# Nanobody variants against 8-oxo-dGTP diphosphatase

A glutamate stands out beside a pair of alanines at this site on 8-oxo-dGTP diphosphatase, where strands, loops and part of a helix meet.

Target sequence: MNDTVVQAAGCVLWRRSPVSGDLEICVVHRPKYDDWSHPKGKLKRGEDALAGALREVAEETGYAAEPGGELPTVHYAAGGRPKRVRYWAAEAVSGHFTPNSEVDRILWLSPAAARSRLTQPRDRDLVDALGRPSDRRERQV

Starting nanobody: QLQLVESGGGLVQAGGSMRLSCAASRNISKVWTGWHRQAPGKQRELVAKIALDYAIYADSVKGRFTISRDNTKNTVYLQMNSLKVEDTAVYYCAANVGLNDSDYWGQGTQVTVSS

Structure prediction before any mutation:
Amino acid sequence: MNDTVVQAAGCVLWRRSPVSGDLEICVVHRPKYDDWSHPKGKLKRGEDALAGALREVAEETGYAAEPGGELPTVHYAAGGRPKRVRYWAAEAVSGHFTPNSEVDRILWLSPAAARSRLTQPRDRDLVDALGRPSDRRERQV
Amino acid sequence: QLQLVESGGGLVQAGGSMRLSCAASRNISKVWTGWHRQAPGKQRELVAKIALDYAIYADSVKGRFTISRDNTKNTVYLQMNSLKVEDTAVYYCAANVGLNDSDYWGQGTQVTVSS
């Protein structure tokens, strides 16, 4: 892996609504970019990508999350540098959100509403990957 | 209902160590469980919490305190090393069950660090 590629990890963070029982996806608003995205962040040196994804979820959203299957890796350029972001489906199991310097607001939305709210097409595609019946348990071989 | 019982507090000299225990009445492996403290005249503050394989520490205790969990005993431990007079407080075990902003609280245990 070349050192100029930004390594990051995150989650499509989901829950069952406490009211309806329906599937909901957490989307986060970042005031620095005025955008909506999935919780994610840069890996620390030597950090396991899954461990980093769950750490970023906890830091940005306040939720402890139980990981499911790995989702497709996302590649794009940010600030003139290539970026590689690994994603997992993950269930929120404990916690609550408090606004912080990275994230000032979250929403829990149906998959369709989450898809509509997410700013970047690549983030919308991750919602579609979550919805496939078997892909949350599939592993790359 | 979740019940939390703290133990292990007491008097200790500055520079010393102490371990607090919080026994829970049910499985807490997926539940943010940890410690807050309240010194006289101060607001209650988070010290450390753990859920699954992730722990969070207040900046004031990083490198000195370690939180851990024994799932077979439903118990969370706070190992406190290099204690300072400023660590003197009532330490409360707390757990955040589910996805809400309410915690279950223990009764608290006094930790007193003498110079």

All structures and binding outcomes here come from computation, not measurement. Numbering is sequential along each chain and follows no antibody scheme. Every mutation is in the nanobody, and each candidate is compared with the reference, the best design so far.

## 1. Position 100

Asparagine 100 to leucine alters a CDR3 residue that forms a backbone hydrogen bond with target His96. Against the reference, the mutation is predicted to leave a poorer binder. Leu100 rests against target Pro18 instead, which apparently does not repay the lost bond.

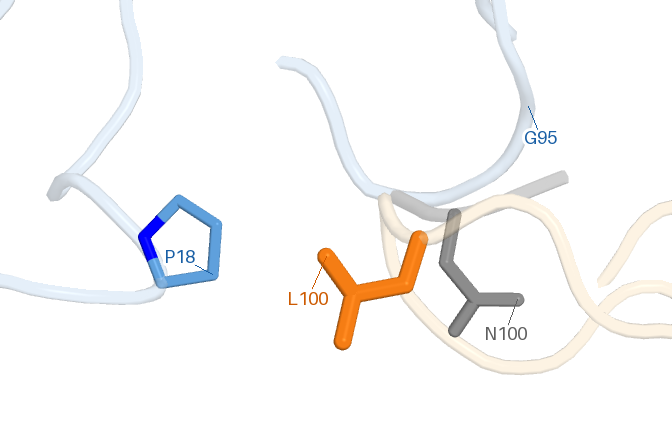
Asparagine 100 to leucine, with the old side chain gray, the new one orange, and target Pro18 and Gly95 blue. Here and below, any dashes link polar atoms that lie close in one sampled model; the text follows the consensus of the predictions, so the two can differ.

## 2. Positions 52, 99 and 100

This candidate combines leucine 52 to phenylalanine, leucine 99 to glycine and asparagine 100 to tyrosine. In CDR2, Leu52 contacts target Ala64 and Ala65, while in CDR3, Leu99 lies against target Arg15, Tyr63, Ala92, Val93 and Ser94. Predicted affinity is severely compromised, and no reliable binding mode emerges. Losing the broad Leu99 contact is a plausible cause, though it is not isolated.

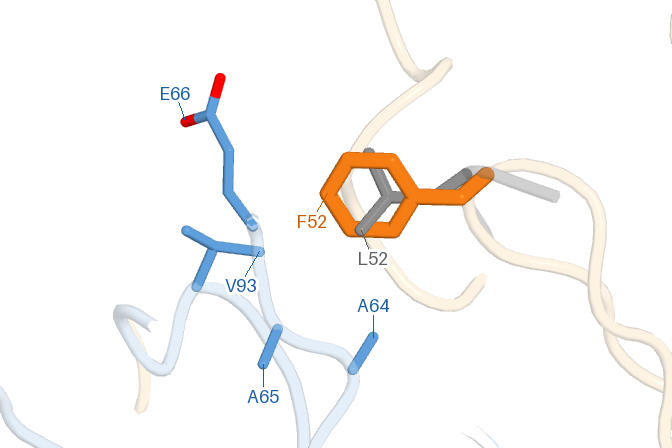
Leucine 52 to phenylalanine, with target Ala64, Ala65, Glu66 and Val93.

## 3. Positions 30, 54 and 100

Lysine 30 to arginine accompanies tyrosine 54 to aspartate and asparagine 100 to tryptophan. Lys30 in CDR1 forms a salt bridge with target Glu66 and touches Val93; Tyr54 in CDR2 contacts target Ala58. As a variant of the reference, this is a far weaker predicted binder. It cannot be placed with confidence, so contacts offer no explanation.

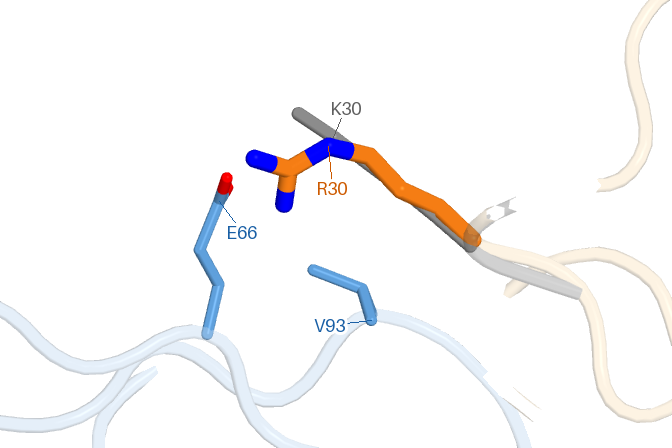
Lysine 30 to arginine, overlaid on the reference pose, with target Glu66 and Val93.

## 4. Position 32

Tryptophan 32 to leucine replaces a CDR1 residue lying against target Ala58, Tyr63, Ala64 and Ser94. Its ring hydrogen-bonds to the target's Gly62 backbone, and its own backbone bonds to Ser94. The mutation is predicted to leave a much poorer binder, with no dependable pose. Leucine probably lacks both the reach and the hydrogen-bond donor of the indole.

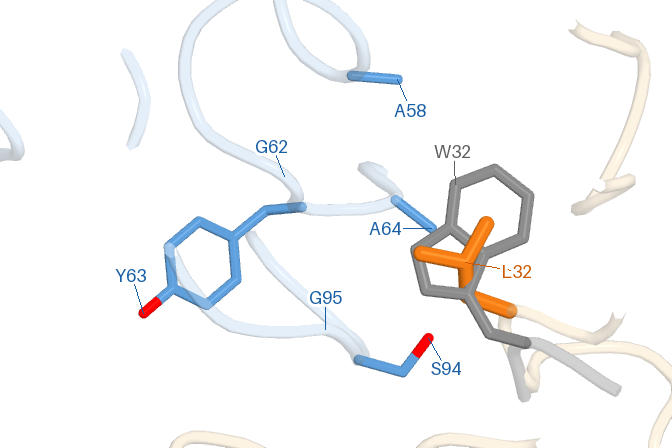
Tryptophan 32 to leucine, with target Ala58, Gly62, Tyr63 and Ser94.

## 5. Positions 30, 52 and 54

Lysine 30 to asparagine, leucine 52 to arginine and tyrosine 54 to leucine change residues facing target Glu66, Ala65 and Ala58, respectively. Predicted affinity improves, and this candidate becomes the reference. Asn30 hydrogen-bonds to target Glu66, Arg52 takes over the salt bridge and touches target Pro67, and binder Leu54 meets target Arg55. This comparison alone cannot assign the credit.

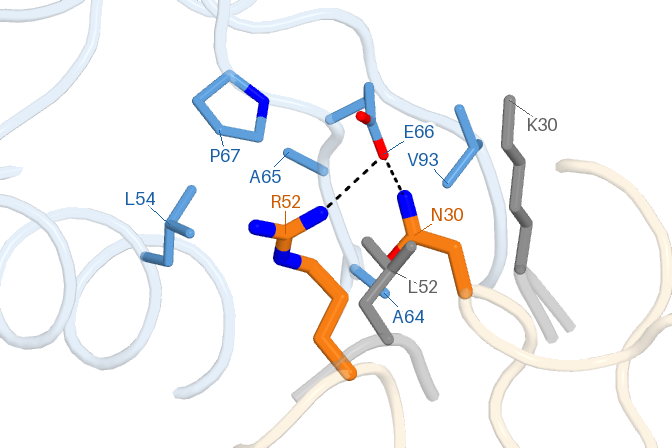
Leucine 52 to arginine and lysine 30 to asparagine, with target Glu66, Pro67 and Val93.

## 6. Position 52

Arginine 52 to leucine restores the starting residue in place of one that engages target Glu66 and Pro67. This variant is modelled as a stronger binder and is carried forward. Leu52 leans on Glu66, while the salt bridge and a backbone bond between binder Asn100 and target Gly95 disappear. The contacts do not explain the gain; perhaps the ion pair fails to repay its desolvation cost.

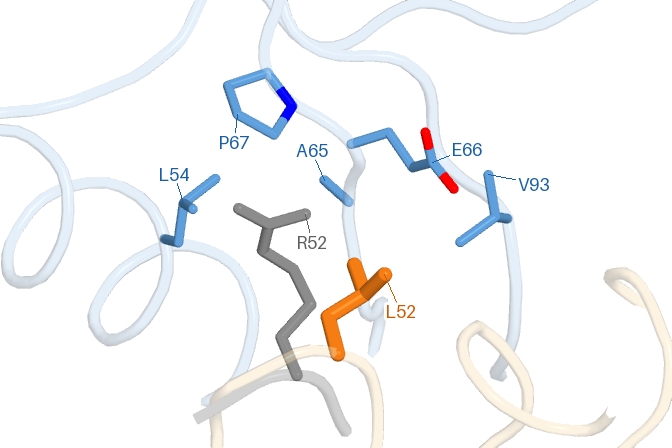
Arginine 52 to leucine, with target Ala65, Glu66 and Pro67.

## 7. Position 54

Leucine 54 to tyrosine changes the residue resting on target Arg55. Against the reference, it is predicted to leave a much poorer binder. Tyr54 finds no lasting contact, even with its earlier partner, target Ala58. A compact aliphatic group probably fits beside the arginine better than a bulky phenol.

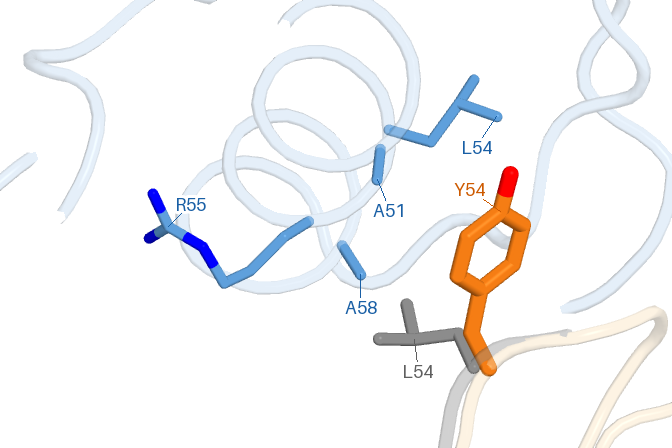
Leucine 54 to tyrosine, with target Ala51, Leu54, Arg55 and Ala58.

## 8. Positions 30, 96 and 101

This candidate carries asparagine 30 to lysine, asparagine 96 to aspartate and aspartate 101 to proline. Asn30 bonds to target Glu66; in CDR3, Asn96 hydrogen-bonds to target Ser94 and Gly95, and Asp101 grazes target His96. Predicted affinity is essentially unaltered, so the reference stays. Lys30 forms a salt bridge with Glu66, Asp96 trades the Gly95 bond for one to target His96, and Pro101 rests on that histidine. Gains and losses may cancel.

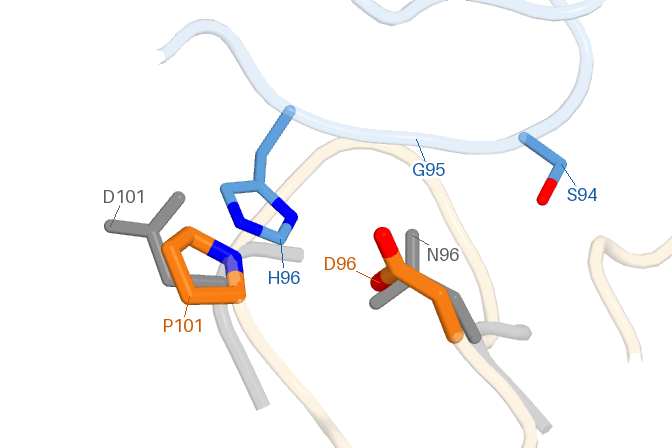
Asparagine 96 to aspartate and aspartate 101 to proline, with target Ser94, Gly95 and His96.

## 9. Position 96

Asparagine 96 to phenylalanine replaces the amide that bonds to the target's Gly95 backbone. The variant is expected to be a far weaker binder. Phe96 keeps the backbone bond to target Ser94 and touches target His96, but its ring cannot hydrogen-bond to Gly95, a likely reason for the drop.

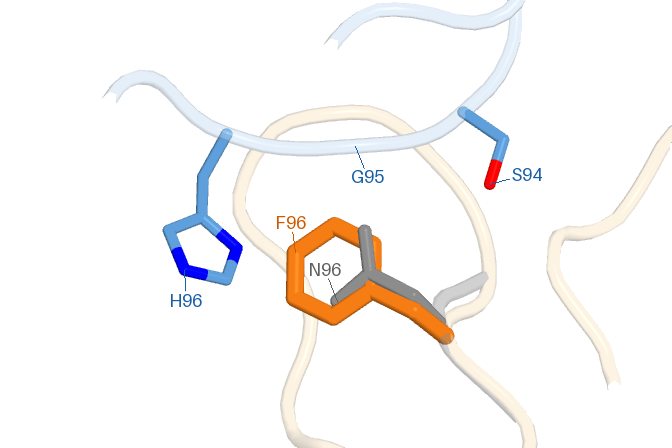
Asparagine 96 to phenylalanine, with target Ser94, Gly95 and His96.

## 10. Positions 54, 96 and 98

Leucine 54 to glutamine joins asparagine 96 to glycine and glycine 98 to alanine. Binder Leu54 touches target Arg55, while Asn96 and Gly98 bond to the target's Gly95 backbone. Together the mutations are predicted to leave a much poorer binder, without a credible pose. Disturbed pairing with Gly95 may contribute, but the effects cannot be separated.

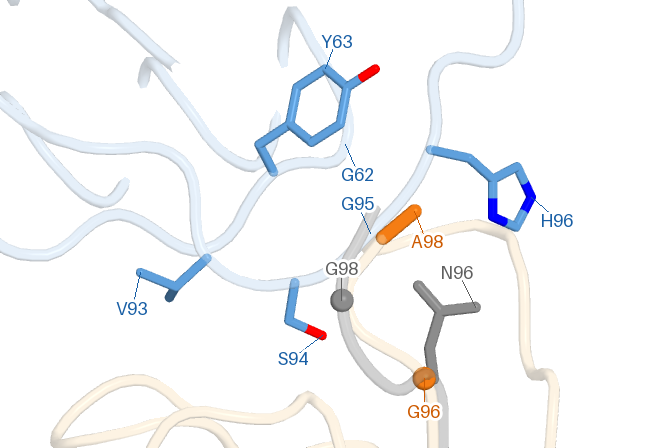
Glycine 98 to alanine and asparagine 96 to glycine, overlaid on the reference pose, with target Ser94, Gly95 and His96.

## 11. Position 96

Asparagine 96 to aspartate, now alone, puts a charge on the side chain facing target Gly95. Computed affinity is severely compromised. Asp96 bonds to target His96 but no longer to the Gly95 backbone, probably because a carboxylate cannot donate a hydrogen bond. The accompanying mutations in candidate 8 presumably offset this cost.

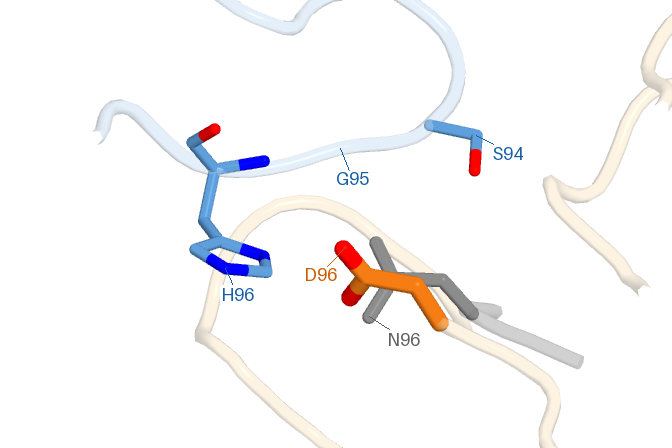
Asparagine 96 to aspartate, with target Ser94, Gly95 and His96.

## 12. Position 98

Glycine 98 to tyrosine adds a side chain where the CDR3 backbone pairs with that of target Gly95. As a variant of the reference, this is a far weaker predicted binder. Tyr98 holds no persistent contact, although binder Val31 and Asn96 gain contacts with target Ser94, and Asn100 with target Tyr63. The backbone pairing may depend on glycine's small size or flexibility.

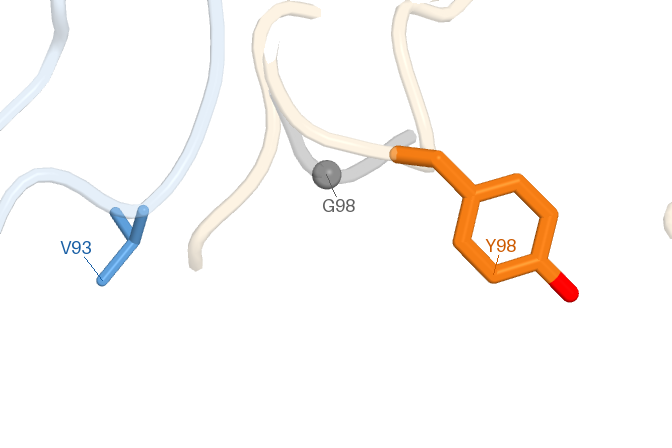
Glycine 98 to tyrosine, with target Val93.

## 13. Positions 31, 32 and 54

Valine 31 to threonine, tryptophan 32 to methionine and leucine 54 to isoleucine alter residues that respectively brush target Ser94, bond to Gly62 and touch Arg55. They are predicted to leave a much poorer binder. Thr31 stays peripheral, and Ile54 reaches target Ala51, Leu54 and Arg55. Met32 loses target Ala58 and Gly62, and binder Asn96 loses its Ser94 bond. Despite new contacts elsewhere, removing the indole may dominate, though it is not isolated here.

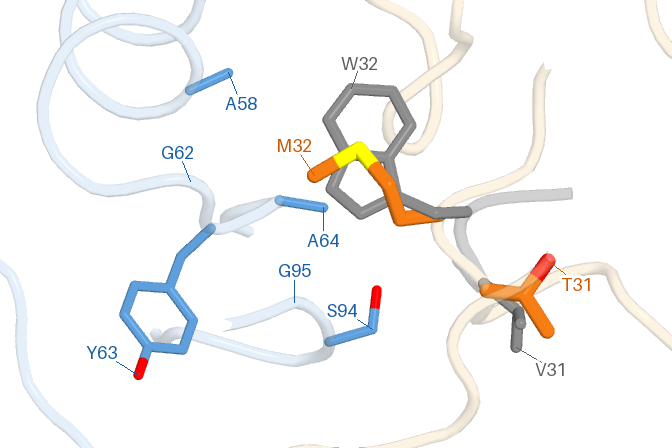
Tryptophan 32 to methionine and valine 31 to threonine, with target Gly62, Tyr63, Ala64 and Ser94.

## 14. Position 30

Asparagine 30 to lysine replaces a neutral residue that hydrogen-bonds to target Glu66 and touches Val93. Predicted affinity improves, making this the new reference. Lys30 lies against both residues and restores the salt bridge, suggesting that a long, positive side chain suits the glutamate from this position.

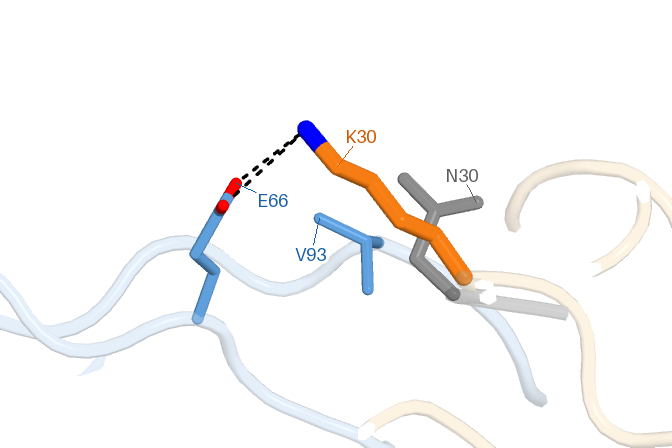
Asparagine 30 to lysine, with target Glu66 and Val93.

## 15. Position 32

Tryptophan 32 to phenylalanine substitutes a smaller ring for the indole that reaches target Ala58 and Gly62. This variant is computed to be a weaker binder. Phe32 loses those contacts but keeps target Tyr63, Ala64 and Ser94, so an aromatic ring seems to preserve part of the fit.

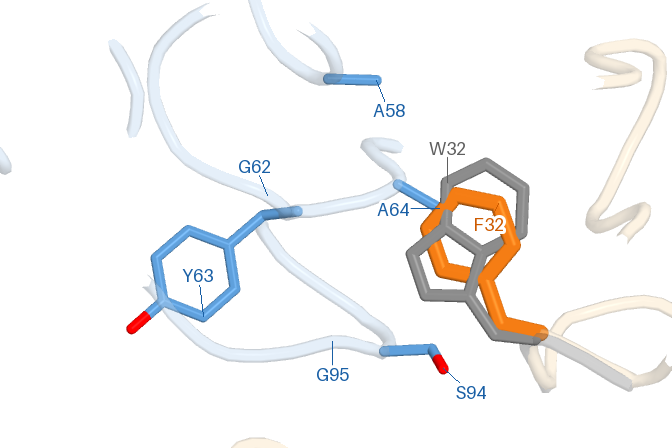
Tryptophan 32 to phenylalanine, with target Ala58, Gly62, Tyr63 and Ser94.

## 16. Position 32

Tryptophan 32 to threonine puts a short polar side chain into the same space, among target Ala58, Tyr63, Ala64 and Ser94. Against the reference, it is predicted to leave a much poorer binder. No trustworthy pose results, probably because threonine can neither fill the space nor reach target Gly62.

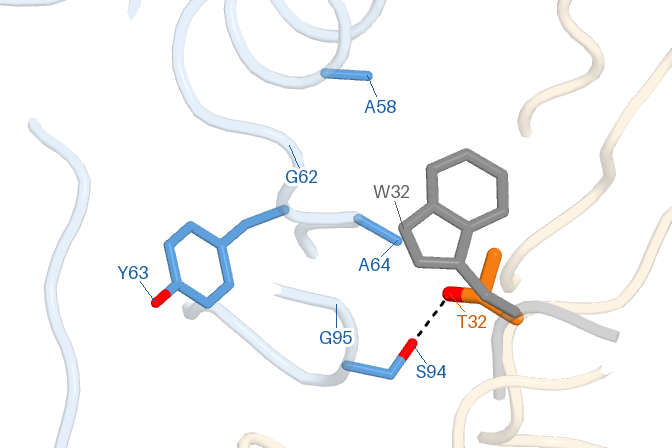
Tryptophan 32 to threonine, with target Ala58, Gly62, Tyr63 and Ser94.

## Best design and target preferences

The best design overall is candidate 14: QLQLVESGGGLVQAGGSMRLSCAASRNISKVWTGWHRQAPGKQRELVAKIALDLAIYADSVKGRFTISRDNTKNTVYLQMNSLKVEDTAVYYCAANVGLNDSDYWGQGTQVTVSS

It is predicted to bind far better than the start, with a confidently modelled interface. Positions 30 and 52 have returned to their starting residues, so the gain belongs to tyrosine 54 to leucine.

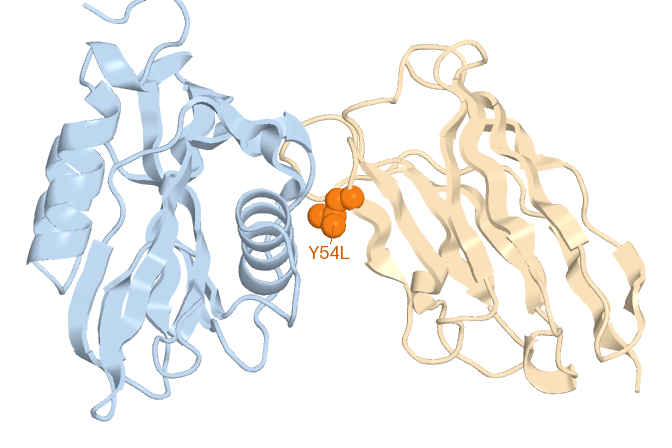
The final complex, with the target pale blue, the nanobody pale orange and the side chain from tyrosine 54 to leucine as orange spheres.

The predictions favor an interface built around binder Trp32, whose large ring combines packing with a hydrogen bond to target Gly62. Target Glu66 is best served by lysine at binder position 30, with nonpolar leucine at 52, and target Arg55 by leucine at 54. In CDR3, the neutral amide of Asn96 and the backbone of Gly98 pair with target Gly95. Binder Leu99 adds broad hydrophobic contact, although it is never changed alone.

The predictions argue against smaller residues at 32, arginine at 52, tyrosine at 54, aspartate or phenylalanine at 96, bulk at 98 and leucine at 100.